# A nanobody against a MerR family regulator

The starting design is a nanobody that lies across loops and helices of its target, a MerR HTH family regulatory protein from Desulfofustis glycolicus.

Target sequence: MKRYELIVDERRLLTIEELGRLVDVHPDLLQRFVVYGLIDPEIDKPCLLFADRAIVRIRKIQRLRGDLGLNLAGCGVVLDLLDRIDDLEREIHYLRSVF

Starting nanobody, numbered sequentially rather than by an antibody scheme: QVQLVESGGGLVQAGGSLRLSCAASGRTFLIYSMGWFRQAQGKEREFVATINLDDGSTYYTNSVKGRFTISRDDATNTVYLQMNSLKPEDTAIYYCAASTTERGGGVSLGRYANYWGQGTQVTVSS

Predicted structure:
């Protein structure tokens, strides 16, 4: 049985200015987060647009900077390691589900 | 771990339609997002369309909105690109891509894709 899902994107995307207001971070700093690869847009032309999950990630970046004193490069390393842990946990979950 | 196989490319007259398919096999449970990129001769590879498999959100480059539709069939781990109202400027090699990280949503699939297909040629004659 084939299923075709025609999905209408109803999710509102956020400009960098809107995102900055929501997380109380200057857009110039958010632009640096993009350059350092800490946050990722859903759309990049004609301007950067972000999904609302970026809010959670920005708050995590700000906690790393505040609590651990990490610079942006350090935040990148930690976030990469956390992403790898999440990937491994997903793989472990799958392997357990096939028993 | 994951293999992607594209099909459905070919030669078509302007105004025509094609449907591209990308079949994923292997550890497909790892895939967070899938999508299509294209590269015309002499140009950089560009984003066309993506679908996030967790919530079904879709994203398109402006030049294809209203003409192209991305969809999926979970039963066969296949993603489709329905291309309508084709124009000569749509001529390119179309590549399927997949990412295993949520960072690969939307246009960011191009940066985070772990897997790429070999590409299928689409040629639109005037």

The binder's CDR1 meets a target helix at R90, E91 and Y94, while CDR2 rests against target R11, L13, E42 and I43. CDR3 follows the target loop from G37 to D44 and also reaches R53, R57, D80 and R90. All structures here are generated by a model, and all effects on binding are predicted by scoring them, not measured. Each step modifies the best design so far, called the reference.

## Around the target's E42 and R53

Step 1 combines Y59W and G105W. Binder Y59 lies against target L13, E42 and I43, while G105 only grazes target P41, E42 and R53. Predicted affinity is far lower. The model cannot place the variant reliably, which suggests that at least one bulky indole does not fit.

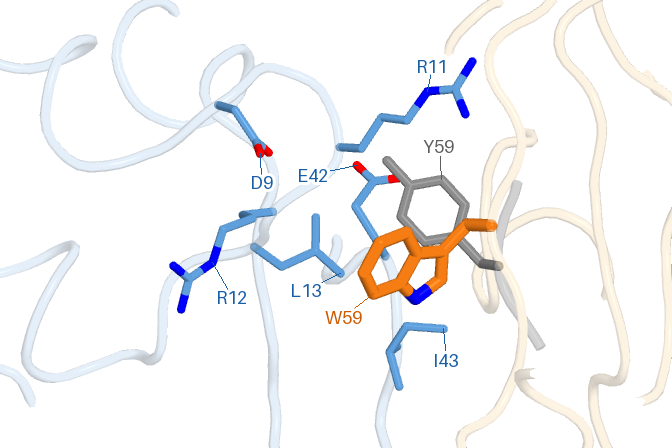
Y59W, with the old side chain in gray, the new one in orange, and target residues including L13, E42 and I43 in blue. Dashes in these pictures mark polar contacts in a single prediction; the text goes by what most predictions agree on, which may be fewer bonds.

Step 2 makes S108D, replacing a CDR3 serine that hydrogen bonds to the backbone of target P41. The calculation strongly disfavors it, and no dependable pose emerges. Aspartate cannot donate a hydrogen bond as serine does, and its charge may be repelled by target D40 and E42.

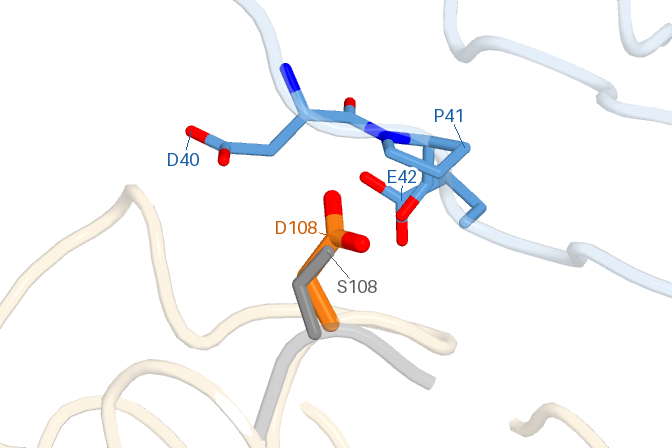
S108D laid onto the reference pose, beside target D40, P41 and E42.

Step 3 reverses a CDR3 charge with E102K, where the glutamate's backbone hydrogen bonds to target R53. The substitution is expected to enhance affinity and enters the reference. Lysine only brushes R53, so direct contacts do not explain the gain. A positive charge may better suit the many acidic groups on this face of the target.

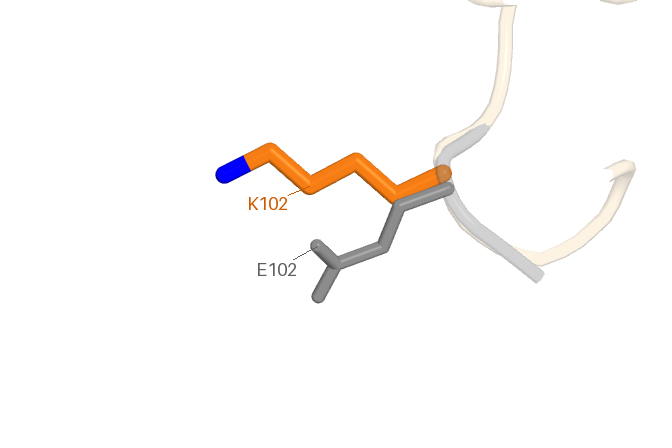
E102K in the binder, with no target residue near enough to be drawn.

Step 4 pairs T58H with Y112S. T58 in CDR2 has no steady partner, whereas Y112 in CDR3 leans on target D40 and hydrogen bonds to it. The pair is far inferior by the score. H58 scarcely reaches target D9, and S112 makes no lasting contact. Binder S108 and R111 now engage D40, but R103 loses its salt bridge to target D80. Removing the tyrosine is the likelier cause, though it is not isolated.

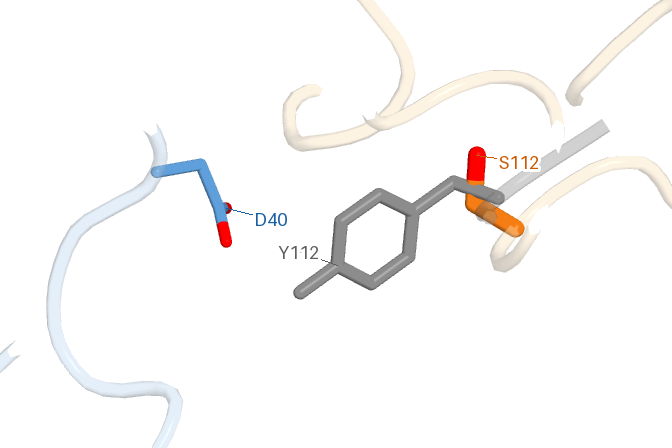
Y112S beside target D40.

Step 5 introduces G106N at a glycine whose backbone hydrogen bonds to target E42. This is predicted to be severely damaging, and the complex has no well-defined arrangement. CDR3 may lack room for a side chain here, or may need a backbone conformation that glycine adopts most easily.

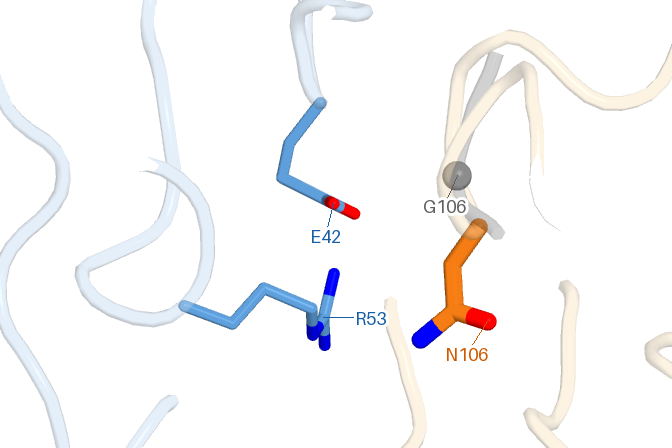
G106N near target E42 and R53.

## The acidic patch at target D40, D80 and D83

Step 6 joins T58S, at the position with no steady partner, to R103L. In the reference, binder R103 forms salt bridges with target D40, D80 and D83 and hydrogen bonds to the backbone of G37, despite the nearby positive charge of target R57. The substitutions are expected to reduce affinity greatly. No reliable pose results, plausibly because leucine offers the carboxylates neither charge nor side-chain hydrogen bonds.

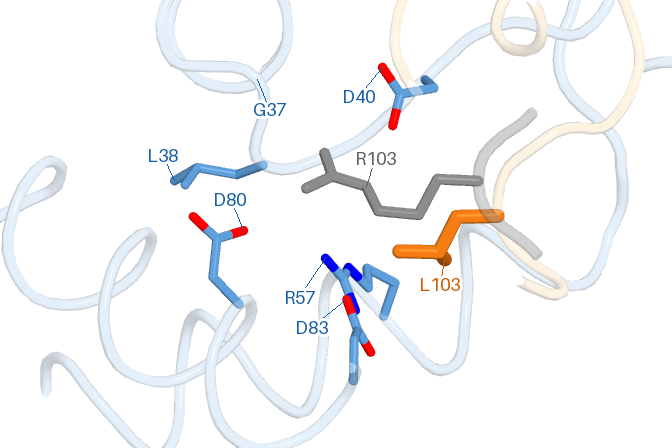
R103L among target G37, D40, R57, D80 and D83.

Step 7 changes the same arginine alone, with R103H. Predicted affinity is much lower. Histidine hydrogen bonds to target D83, but the salt bridges and the bond to G37 disappear. Shorter and mostly neutral, it probably cannot span the patch as arginine does.

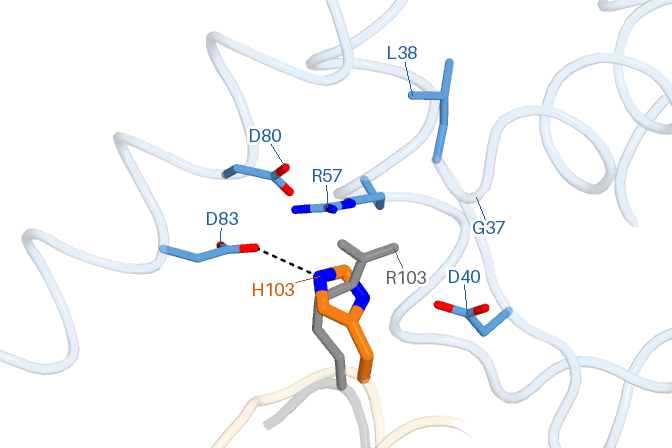
R103H with target G37, D40, D80 and D83.

Step 8 combines Y59V with R103A, shortening the tyrosine on target L13 and E42 and the arginine in the acidic patch. The variant is inferior by the score. The nanobody shifts: V59 rests on target E42 and I43, A103 hardly reaches D40, and binder V107 leaves target P41. Lost charge pairing probably contributes, although the contacts do not explain why the penalty is smaller than for R103H.

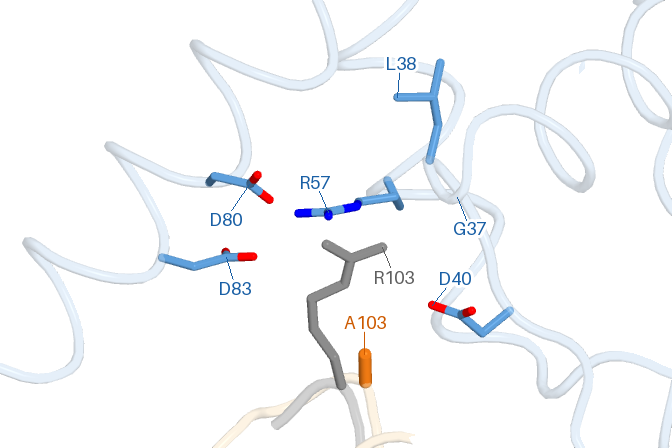
R103A facing target D40, R57, D80 and D83.

## CDR2 and CDR3 along the target's E42 loop

Step 9 makes Y59H and G106R, altering the ring against target L13 and E42 and the glycine bonded to E42. The pair is heavily disfavored by the calculation, which finds no convincing placement. This agrees with the poor tolerance of asparagine at binder position 106, but the histidine may share the blame.

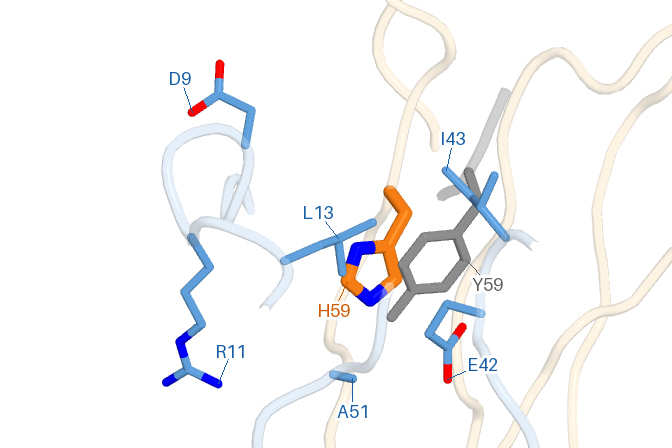
Y59H near target R11, L13, E42 and I43.

Step 10 replaces the binder tyrosine on target L13 and E42 and the one on D40, through Y59D and Y112I. A large reduction in affinity is expected, and the pose becomes uncertain. Aspartate may be repelled by E42, while isoleucine has no side-chain donor for D40. Either could account for the result.

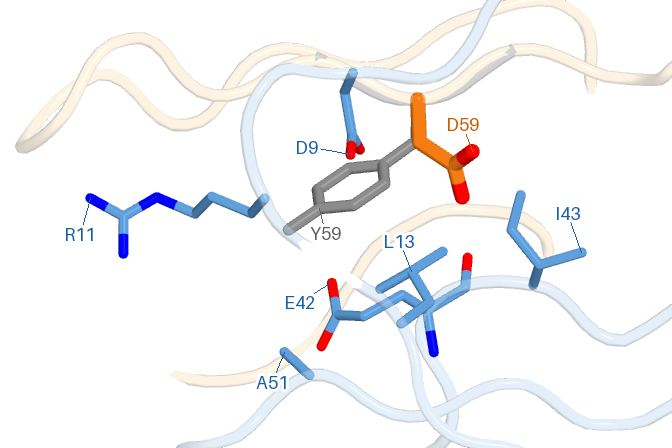
Y59D laid onto the reference pose, near target L13, E42 and I43.

Step 11 introduces G105S and G106Q. The first glycine skims target P41, E42 and R53, and the second bonds to E42 through its backbone. The combination is predicted to be very damaging and yields no trustworthy pose. Every variant that replaces G106 has this problem, which points to that position and leaves the effect of S105 unresolved.

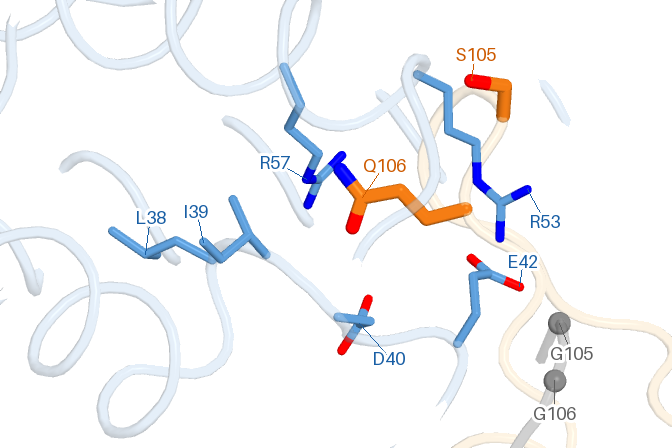
G105S and G106Q laid onto the reference pose, with target D40, E42, R53 and R57.

## The target's R90 helix and D40 loop

Step 12 pairs F29A with G105A. F29 in CDR1 lies against target E91 and Y94, with a backbone hydrogen bond to R90, while G105 has only its glancing contacts. The calculation favors the pair, and both join K102 in the reference. A29 still touches Y94, as binder L30 now does too. A105 settles against target E42, although G106 loses its hydrogen bond there. The added methyl may fill a small gap, but this step cannot divide the credit.

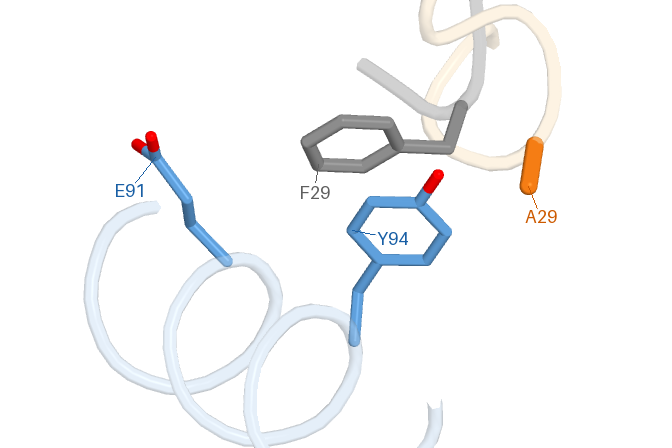
F29A beside target E91 and Y94.

Step 13 combines T100I with R103G. Binder T100 hydrogen bonds through its backbone to target R90, and R103 occupies the acidic patch. Predicted affinity is far lower. I100 preserves the backbone bond, whereas G103 has no steady contact and K102 loses a backbone bond that it makes to target R53 in the current reference. The missing arginine is the probable cause.

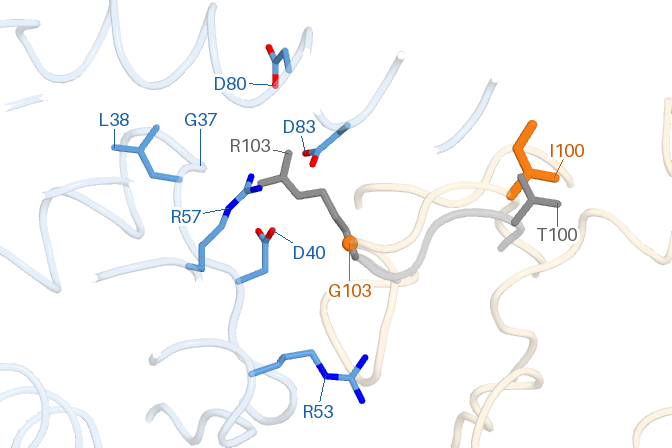
R103G and T100I, with target residues including D40, R53, D80 and D83.

Step 14 makes T100Y alone, at the threonine bonded to target R90. The substitution is predicted to be tolerated, with essentially no change, and the reference keeps threonine. The bond to R90 persists, as it does with isoleucine, presumably because a backbone contact asks little of the side chain.

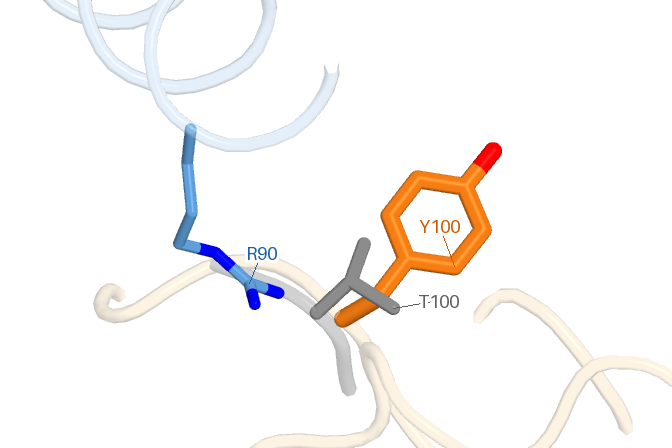
T100Y beside target R90.

Step 15 places S108R at the serine bonded to the backbone of target P41. The variant is much inferior by the score and cannot be positioned with confidence. Since both charges fare poorly here, serine's small size and hydrogen bond geometry probably matter more than attraction to nearby acids.

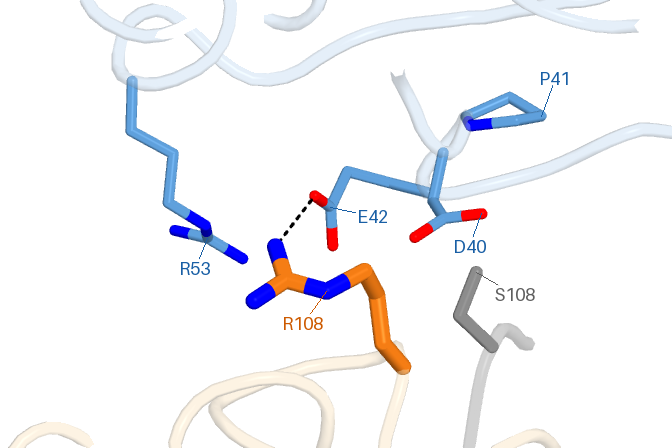
S108R near target D40, P41, E42 and R53.

Step 16 introduces K102R and Y112R. Binder K102 has its backbone bond to target R53, and Y112 touches and hydrogen bonds to D40. The pair is predicted to be advantageous and is carried into the reference. R102 forms a salt bridge with target D86 and lies against R90 despite their like charges. R112 pairs with target D40 and bonds to the backbone of G37. Binder T101 and S108 gain packing against target D87 and D40 respectively, while R103 gives up D80. Arginine's reach and hydrogen bond donors probably suit these acidic sites, though neither substitution is tested alone.

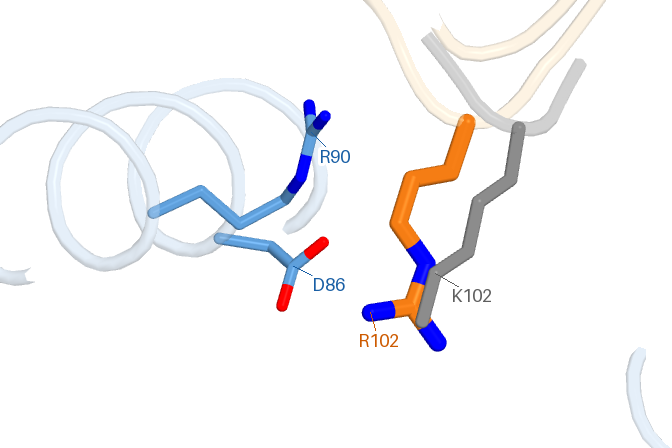
K102R with target D86 and R90.

Step 17 makes L30I and T101S. Binder L30 rests on target E91 and Y94 with a backbone bond to R90, and T101 rests on D87. The substitutions are expected to reduce affinity. I30 keeps R90 and E91 but loses Y94, S101 scarcely meets D87, and R102 no longer packs against R90. Looser contact along the helix seems to outweigh what binder R103 gains at target D40 and D80, and V107 at P41.

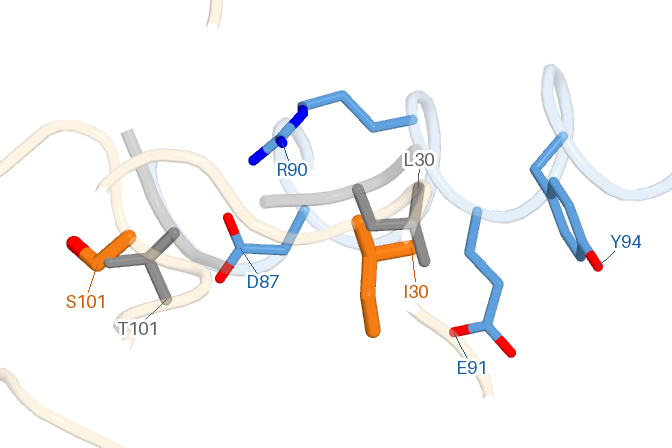
L30I and T101S along target D87, R90, E91 and Y94.

Step 18 applies A105G, removing the methyl that touches target E42. The calculation strongly disfavors this reversion. Glycine again only grazes target P41, E42 and R53. Binder G106 recovers its bond to E42 and R111 pairs with target D40, but these do not compensate. The result isolates a contribution from A105 in this reference, probably through close packing or a less flexible loop.

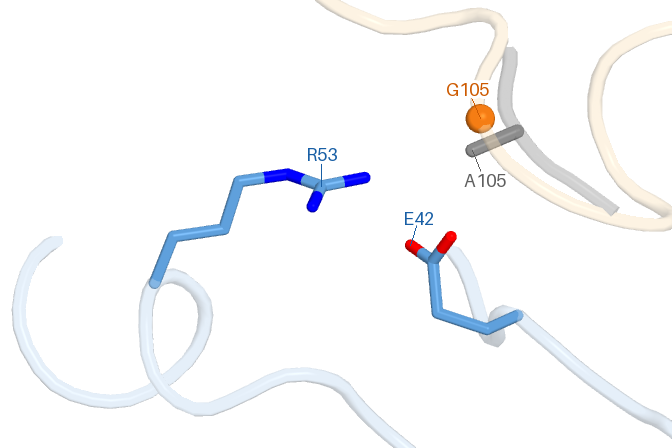
A105G beside target E42 and R53.

## The whole interface

The best design is the reference from step 16, which carries F29A, E102R, G105A and Y112R relative to the start. Its predicted affinity is far higher than the starting design's, and its interface is modelled with confidence.

Final sequence: QVQLVESGGGLVQAGGSLRLSCAASGRTALIYSMGWFRQAQGKEREFVATINLDDGSTYYTNSVKGRFTISRDDATNTVYLQMNSLKPEDTAIYYCAASTTRRGAGVSLGRRANYWGQGTQVTVSS

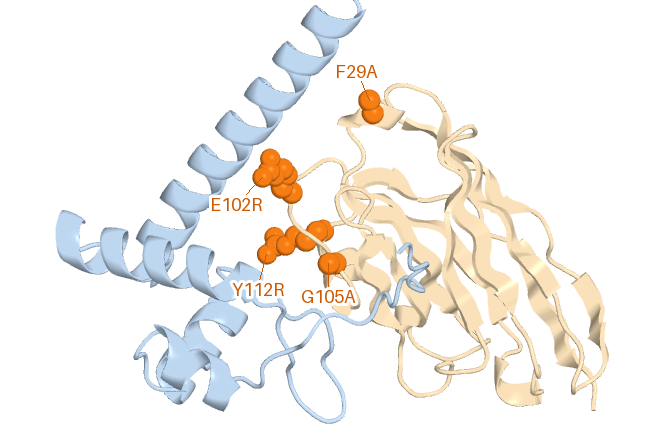
The final complex, with the target in pale blue, the binder in pale orange, and side chains that differ from the start as orange spheres.

The predictions favor a CDR3 that meets the target's acids with long, positive side chains. The clearest case is binder R103, which pairs with target D40 and D83, and every variant lacking it is disfavored. Arginines at binder positions 102 and 112, favored together, extend this pairing to target D86 and reinforce it at D40.

Along the target's E42 loop, the predictions favor small binder residues: alanine at 105, glycine at 106 and serine at 108, surrounding V107 and its backbone bond to E42. Binder Y59 is best retained against target L13 and E42, although it is never changed alone. On the target helix, the binder's L30 and T101 are preferred as a pair, position 29 can do without its ring, and position 100 accepts tyrosine as well as threonine. The changes to avoid are loss of R103, a side chain at 106, either charge at 108, and a return to glycine at 105.